Q: How can an antibody grip a surface where aromatic rings, which favor burial, lie among charged and polar groups that need water or a partner? The target is a bacterial Lcl C-terminal domain-containing protein, and the binder is an antibody Fv.

Target: MSQPKYIKIGADGAHLPDDATEWVAVHLPEHGLTFSATSVVDEDVPHADCEAACKALTLTGHSDWDLPTIDELQLLIDRSRYNPAIDTDFFRDIQSDWYWSKTPAAWSSSAAWLVGFYIGSVSYYRRHGGGFALAVRRSGQ

Starting design: VH: EVQLVESGGGLVQPGGSLRLSCAASGFTFSRFDMSWVRQAPGKGPEWVANINFYDGITHYVDSVKGRFTISRDNAKNSLYLQMNSLRAEDTAVYYCARAESPGFEYDYWGQGTLVTVSS VL: DIQMTQSPSSLSASVGDRVTVTCRASEFISKRVNWYQQKPGKAPKVLIYAASYLQSGVPSRFSGSGSGTDFTLTISSLQPEDFATYYCQQHKNGIVTFGQGTKLEIK

Here is the predicted structure of the unmutated complex.
Amino acid sequence: MSQPKYIKIGADGAHLPDDATEWVAVHLPEHGLTFSATSVVDEDVPHADCEAACKALTLTGHSDWDLPTIDELQLLIDRSRYNPAIDTDFFRDIQSDWYWSKTPAAWSSSAAWLVGFYIGSVSYYRRHGGGFALAVRRSGQ
Amino acid sequence: EVQLVESGGGLVQPGGSLRLSCAASGFTFSRFDMSWVRQAPGKGPEWVANINFYDGITHYVDSVKGRFTISRDNAKNSLYLQMNSLRAEDTAVYYCARAESPGFEYDYWGQGTLVTVSS
Amino acid sequence: DIQMTQSPSSLSASVGDRVTVTCRASEFISKRVNWYQQKPGKAPKVLIYAASYLQSGVPSRFSGSGSGTDFTLTISSLQPEDFATYYCQQHKNGIVTFGQGTKLEIK
């Protein structure tokens, strides 16, 4: 039996069955990554505010949450879906909008990469622009 | 010295086709989203289509879906718009525009090419 | 699609005046708004991005504000070169819509 793509994670860090109705995070066993199930900010905000929100987050008994890299965030894109292009059975209250990564644009430190979950787009934006954020924890961190 | 130069406009009858081209220079073309934006005489701009620089996903305004196709050739620094089944309401100056970011901040525009659809 | 309605459609003002142009979105678009200036015979030029941030090279007399559905472009002290048509532009969800424009005439 292959590993599931996503596992629901309870507030206490417990792995939950797929039909659980209460969860706070989503684990990707193939990649050793755990994402917050919802945005860590309530509205689209500048990049620095999203970084600060991830740094301040305590979830699942852990406080080592970070803004994902663009490669990590792209793992969540599901282009078989639309508005939003993400598995909403696992990710809750997702805006069909832009989500920040921590990866700077190579040509300018004033910009960073992000994912748009309306159709699953990847782009970059000036850090003053607004975006949402999913926080990530990495195994062994 | 970013330059965008459109070509391929002209007079065409309803139901006809045209292919617009945009030659880009002075920047790394493959790093930018590119759009076509049109402006009918006396009207505001109307976005027509965009092509994403990273994954090539395209978007269209509803009124042109199924009739227009945006494409790019990064090796030639060129953007294209294939326009089929043209209608009178497609009459406009068509601009090639570079998007600075996903914010669709069109920081450079060409001078435009006129498309007239008239019997 | 999201409609952008500008107000007023035209206005006249004198050099030195404070000028305000508004834009209303048909649905919540957060701060997904850019503002453009267009002079006759020229392509539009971006002035403001993300509702309130000034584009490089744009004079500081231009400013933008708003979030949600209501947005404002302000020119704090009108100059002769500011005669133009101004457009707002939304970009929520990667779909772009421009407002119909506000023509600013210098008295």

A: It has to cover the rings while compensating the polar groups it buries. All structures and binding effects here, however plausible, are computed rather than measured. Numbering is sequential along each chain, and the parent is the best design so far.

Q: Heavy-chain R31 rests on target W107, and heavy-chain F53 on target W113 and Y124. Does the R31V, F53I mutant lose affinity?

A: Yes, predicted affinity is lost, so the parent stays. V31 keeps its contact and adds a backbone hydrogen bond to target Y124, but I53 misses W113. Losing the ring may be the cost.

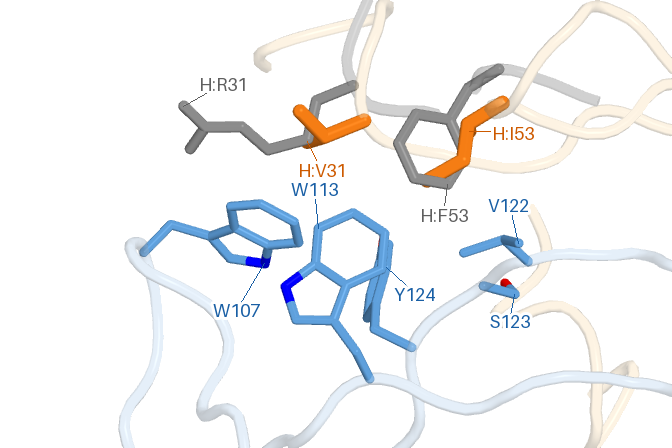
Heavy-chain R31V and F53I near target W107, W113 and Y124, with old side chains gray, new ones orange and target residues blue. Dashes in these pictures mark polar contacts in a single prediction; the description keeps to bonds found in a majority of the models.

Q: Light-chain R32 forms salt bridges with target D44 and D97 and bonds to the G130 backbone; light-chain Y53 touches target H128. Could R32H with Y53G weaken the interaction?

A: Yes, it is predicted to. H32 manages only a hydrogen bond to target D97, and G53 has no lasting contact. A short, mostly neutral histidine probably cannot bridge both carboxylates.

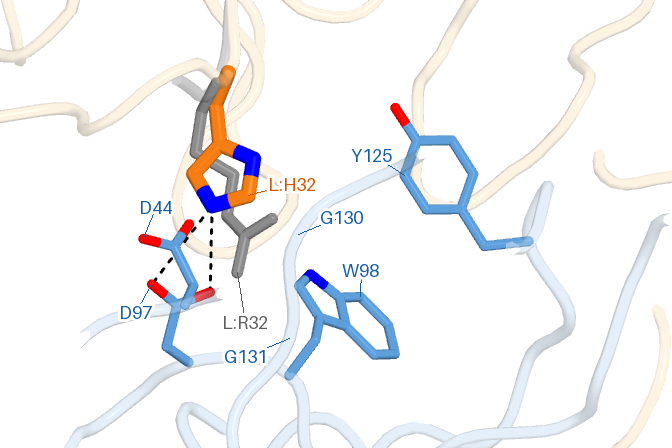
Light-chain R32H near target D44, D97 and G130.

Q: Heavy-chain N52 hydrogen-bonds to the target V122 backbone, while heavy-chain F53 meets target W113 and Y124. Is the N52D, F53Y mutant tighter or looser than the parent?

A: Far looser, by prediction. The antibody cannot be placed reliably, so no contacts explain why.

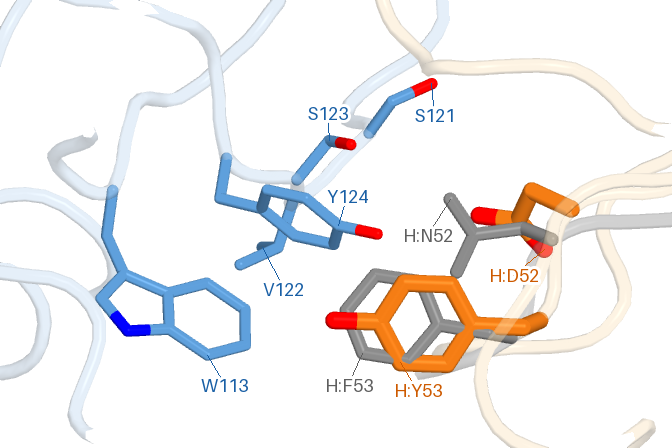
Heavy-chain N52D and F53Y with target W113, V122 and Y124.

Q: Heavy-chain Y54 lies against target W113 and V122, and heavy-chain G103 grazes target Y125. How does the Y54F, G103S mutant bind?

A: It is expected to bind about as the parent does, and is not kept. F54 holds the same partners, and S103 leans on target Y125. The tyrosine hydroxyl seems dispensable in this parent.

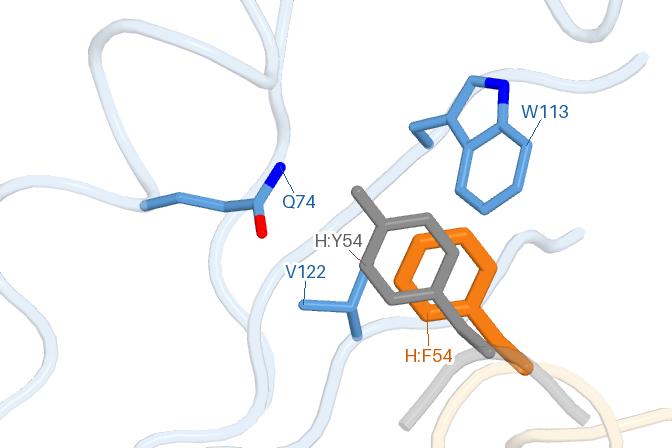
Heavy-chain Y54F near target Q74, W113 and V122.

Q: Heavy-chain N52 bonds to the target V122 backbone, and heavy-chain E100 skims target Y124 and R126. Does N52Y with E100Q lose affinity?

A: No, it gains greatly in predicted affinity and becomes the parent. Y52 settles against target W98 and S121, while Q100 remains peripheral. Heavy-chain D33 now bonds to target S123, and light-chain I95 reaches target Y118. Covering tryptophan with a ring plausibly helps, though removing the glutamate's charge may too.

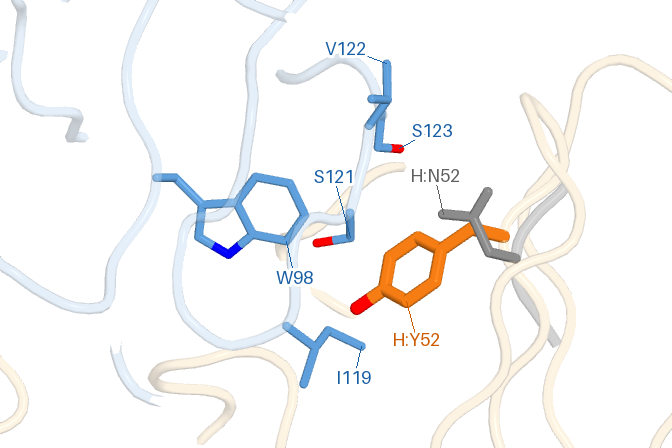
Heavy-chain N52Y near target W98, S121 and S123.

Q: Heavy-chain F32 brushes target Y124, and heavy-chain Y106 has no stable target partner. Could F32Y with Y106F weaken the interaction?

A: Unlikely; it is predicted to strengthen it, and both replacements carry forward. Y32 still only brushes the target and F106 has no lasting contact, so the contacts leave the gain unexplained.

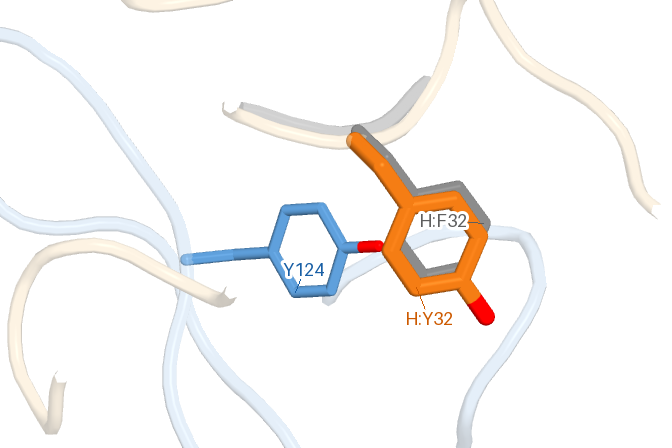
Heavy-chain F32Y near target Y124.

Q: Heavy-chain F53 touches target W113 and Y124. Heavy-chain Y54 touches target W113 and V122, and now hydrogen-bonds to Q74. Is the F53Y, Y54F mutant tighter or looser?

A: Looser, as modelled. Both rings keep their packing, but the bond to target Q74 disappears, and light-chain Y49 loses target H128. The Y54 hydroxyl may matter now that it has a partner, or the added hydroxyl on Y53 may fit poorly.

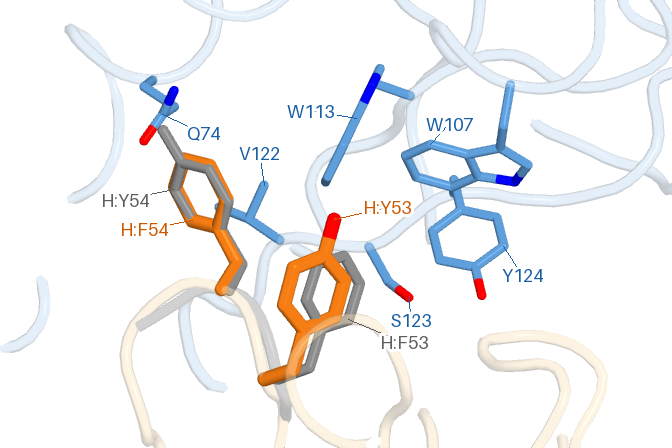
Heavy-chain F53Y and Y54F near target Q74, W113 and Y124.

Q: Heavy-chain Y52 covers target W98 and S121, and heavy-chain D55 pairs with target R79. Describe binding with Y52R and D55E.

A: It is predicted to be weaker than the parent's. E55 keeps the salt bridge, while R52 bonds to target S121 and the V122 backbone but leaves W98. Heavy-chain Y54 also loses packing. New hydrogen bonds apparently do not repay the lost aromatic contact.

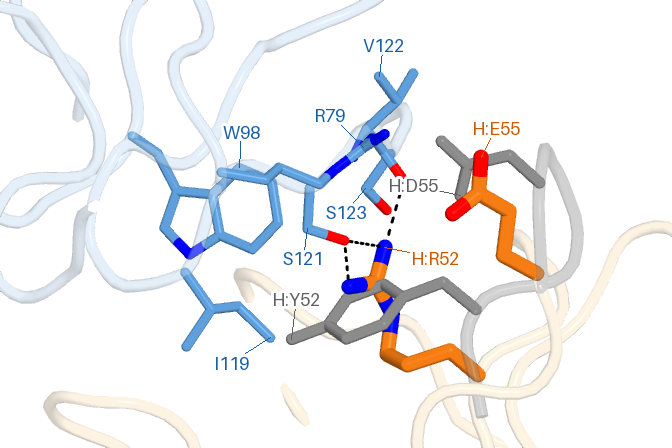
Heavy-chain Y52R and D55E near target R79, W98 and S121.

Q: Heavy-chain Y52 sits on target W98 and S121; heavy-chain E105 bonds to target Y125 and pairs with R126. Does Y52K with E105D lose affinity?

A: Yes, computed affinity falls sharply. D105 keeps its partners, but K52 retains only target S121, and the bond from heavy-chain D33 to target S123 goes. Flexible, charged lysine is probably a poor substitute for the ring.

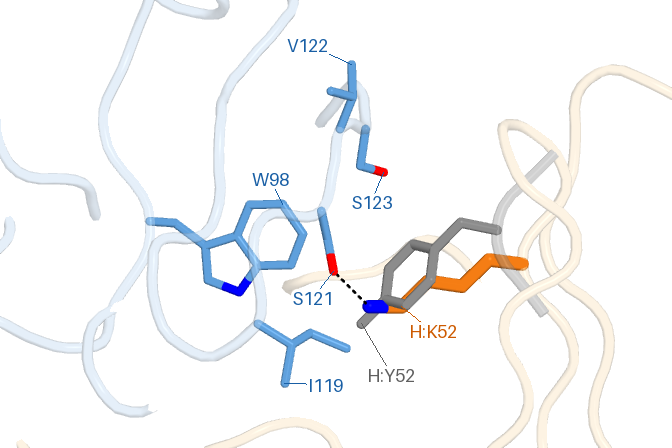
Heavy-chain Y52K near target W98, S121 and S123.

Q: Heavy-chain P102 contacts target W98, S123 and Y125, and light-chain Y53 contacts target H128. Could heavy-chain P102F with light-chain Y53F weaken the interaction?

A: Unlikely; predicted binding strengthens, making this the parent. Heavy-chain F102 nestles against target W98, L114 and Y125 and forms a backbone-to-backbone hydrogen bond with Y124. Light-chain F53 keeps target H128. Phenylalanine offers a broad face and the backbone NH that proline lacks, a plausible explanation, although neither replacement is isolated.

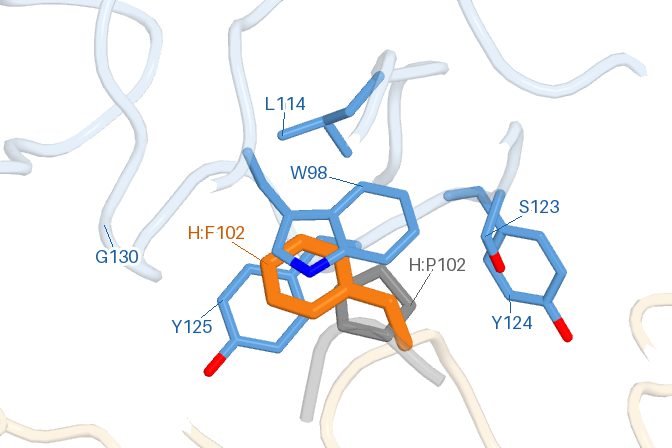
Heavy-chain P102F near target W98, L114, Y124 and Y125.

Q: Heavy-chain A99 scarcely reaches target Y124. Light-chain Y49, in the framework, lies against target R126 and bonds to H128. Is the A99T, Y49H mutant tighter or looser?

A: Looser, by prediction. H49 hydrogen-bonds to both partners, but T99 has no persistent contact, and the heavy-chain Q100 backbone loses its bond to target Y124. Branched threonine may disturb CDR-H3.

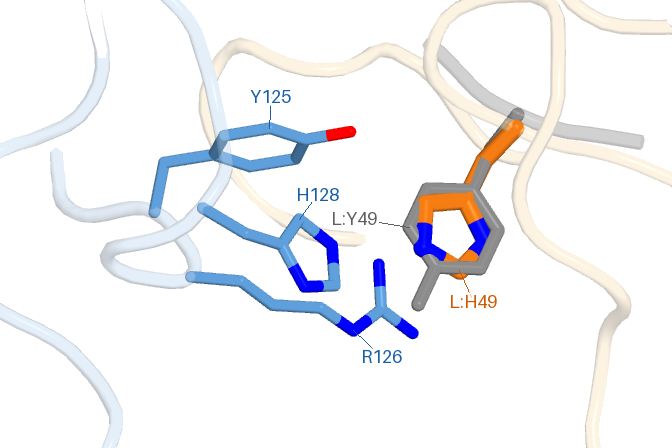
Light-chain Y49H near target R126 and H128.

Q: Heavy-chain R31 rests on target W107, and light-chain F53 on target H128. How does heavy-chain R31L with light-chain F53Y compare with the parent?

A: It is expected to bind more weakly. Both new residues keep the same partners, so the contacts offer no explanation.

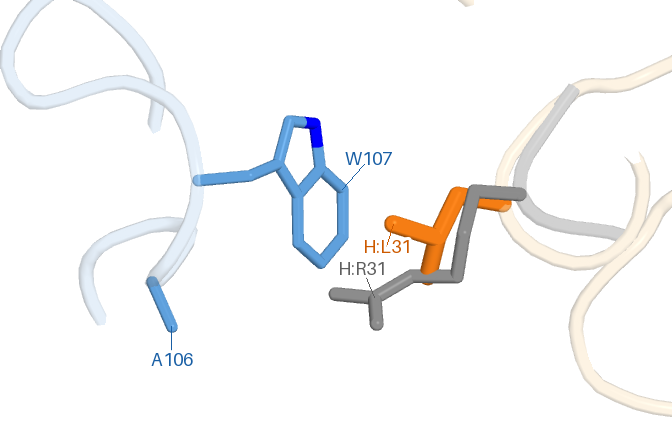
Heavy-chain R31L near target A106 and W107.

Q: Heavy-chain Y52 touches target W98, S121 and S123, and heavy-chain Y54 touches target Q74, W113 and V122. Does Y52V with Y54T lose affinity?

A: Yes, the predicted loss is large. V52 only grazes target V122. T54 keeps target W113 and bonds to the V122 backbone, but loses Q74. These short side chains probably cannot fill the space the rings occupy.

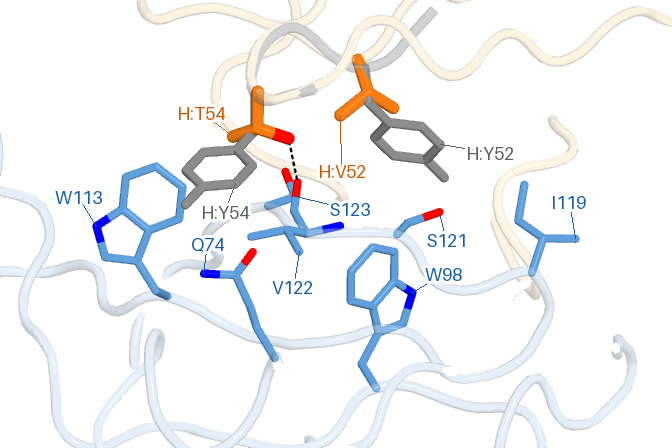
Heavy-chain Y52V and Y54T near target Q74, W98, W113 and V122.

Q: Heavy-chain R31 meets target W107, and heavy-chain D55 pairs with target R79. Could R31M with D55N weaken the interaction?

A: Yes, the prediction is that it does. M31 stays on target W107. N55 touches target V122 and bonds to the G120 backbone, but a neutral amide cannot keep the salt bridge, which likely contributes.

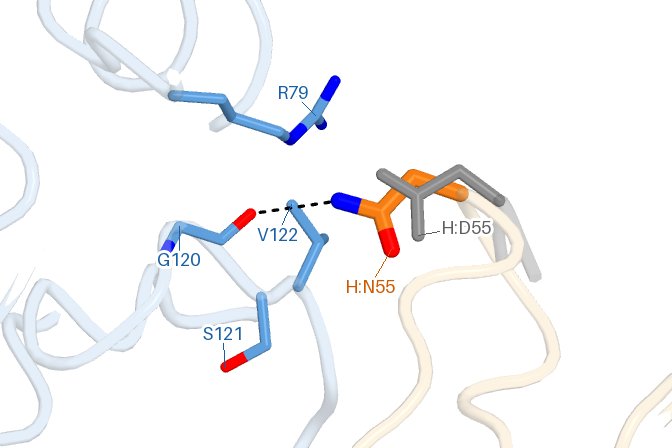
Heavy-chain D55N near target R79, G120 and V122.

Q: Heavy-chain F102 covers target W98, L114 and Y125 and bonds to the Y124 backbone; heavy-chain G103 skims target Y125. Is the F102P, G103D mutant tighter or looser?

A: Much looser, as computed. P102 keeps the packing partners but loses the backbone bond, and heavy-chain Q100 and S101 also lose contacts with target Y124. D103 bonds to target Y125 and forms a salt bridge with R126, apparently too little to offset the poorer fit along the strand.

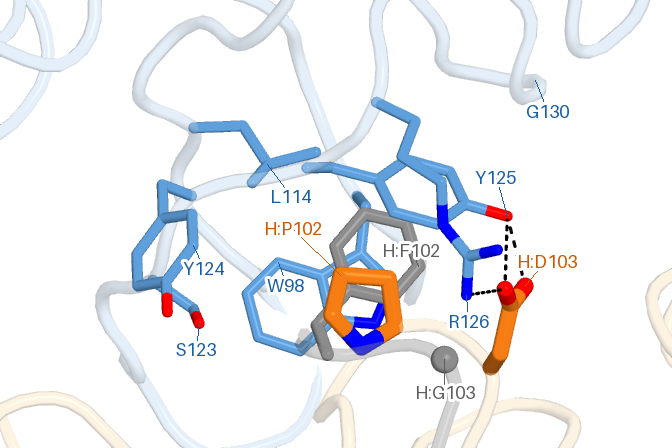
Heavy-chain F102P and G103D near target W98, Y124, Y125 and R126.

Q: Heavy-chain Y54 contacts target Q74, W113 and V122, and heavy-chain S101 contacts target Y124 and Y125. Describe binding with Y54M and S101I.

A: It is predicted to be far weaker than the parent's. M54 loses target Q74. I101 additionally reaches target R126, while light-chain Y49 loses target H128. Both the missing tyrosine and crowding by isoleucine could contribute.

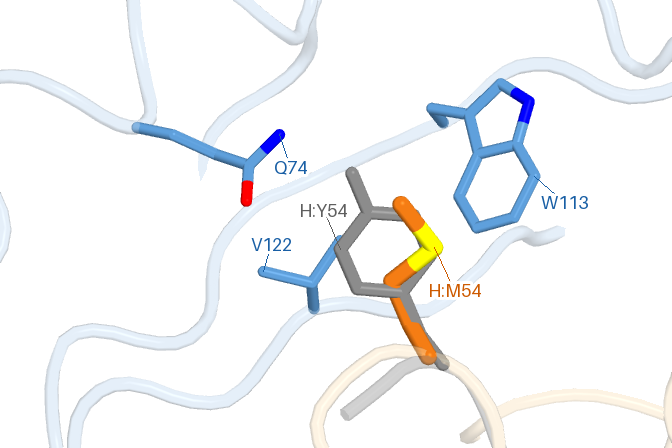
Heavy-chain Y54M near target Q74, W113 and V122.

Q: Heavy-chain F53 spans target W107, W113 and Y124, and heavy-chain H59 lies on target Y118 and I119. Does F53I with H59E lose affinity?

A: Yes, modelled affinity drops steeply. I53 keeps only target W113 and E59 only target I119, which heavy-chain I57 no longer touches. Isoleucine seems too small for the aromatic cluster, and a carboxylate probably suits the nonpolar patch poorly.

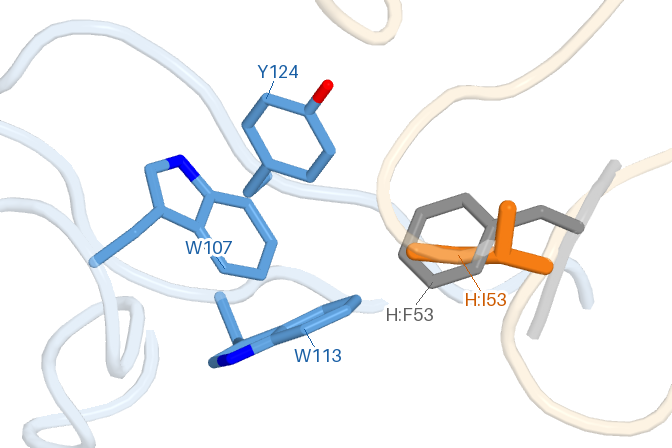
Heavy-chain F53I near target W107, W113 and Y124.

Q: Which design comes out best?

A: The one carrying heavy-chain F32Y, N52Y, E100Q, P102F and Y106F with light-chain Y53F. It is predicted to bind far better than the starting design, with a confidently modelled interface.

Final design: VH: EVQLVESGGGLVQPGGSLRLSCAASGFTFSRYDMSWVRQAPGKGPEWVANIYFYDGITHYVDSVKGRFTISRDNAKNSLYLQMNSLRAEDTAVYYCARAQSFGFEFDYWGQGTLVTVSS VL: DIQMTQSPSSLSASVGDRVTVTCRASEFISKRVNWYQQKPGKAPKVLIYAASFLQSGVPSRFSGSGSGTDFTLTISSLQPEDFATYYCQQHKNGIVTFGQGTKLEIK

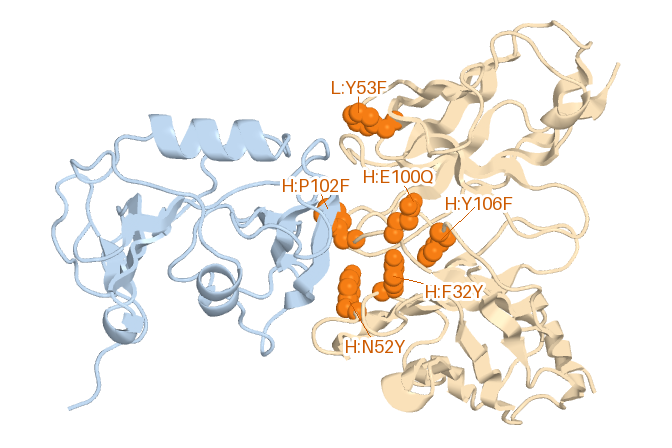
The whole final complex, with the target pale blue, the binder pale orange and side chains that differ from the start as orange spheres.

Q: What does this target want from a binder?

A: The replacements come in pairs, so individual preferences are inferences. The predictions favor heavy-chain rings over the target's strands: Y52 and F102 on target W98, F53 among target W107, W113 and Y124, and Y54 on target W113 with a hydrogen bond to Q74. They also favor a CDR-H3 backbone able to bond to target Y124.

Around that core, they favor complementary charges, with heavy-chain D55 facing target R79 and light-chain R32 facing target D44 and D97, plus light-chain rings at 49 and 53 beside target H128. Heavy-chain R31 seems worth keeping, since every mutant replacing it fares worse.

In the heavy chain, the predictions argue against charged or small residues at 52, giving up the rings at 53 and 54, proline at 102 and glutamate at 59. They also disfavor gaining a hydrogen bond or salt bridge at the expense of the aromatic core.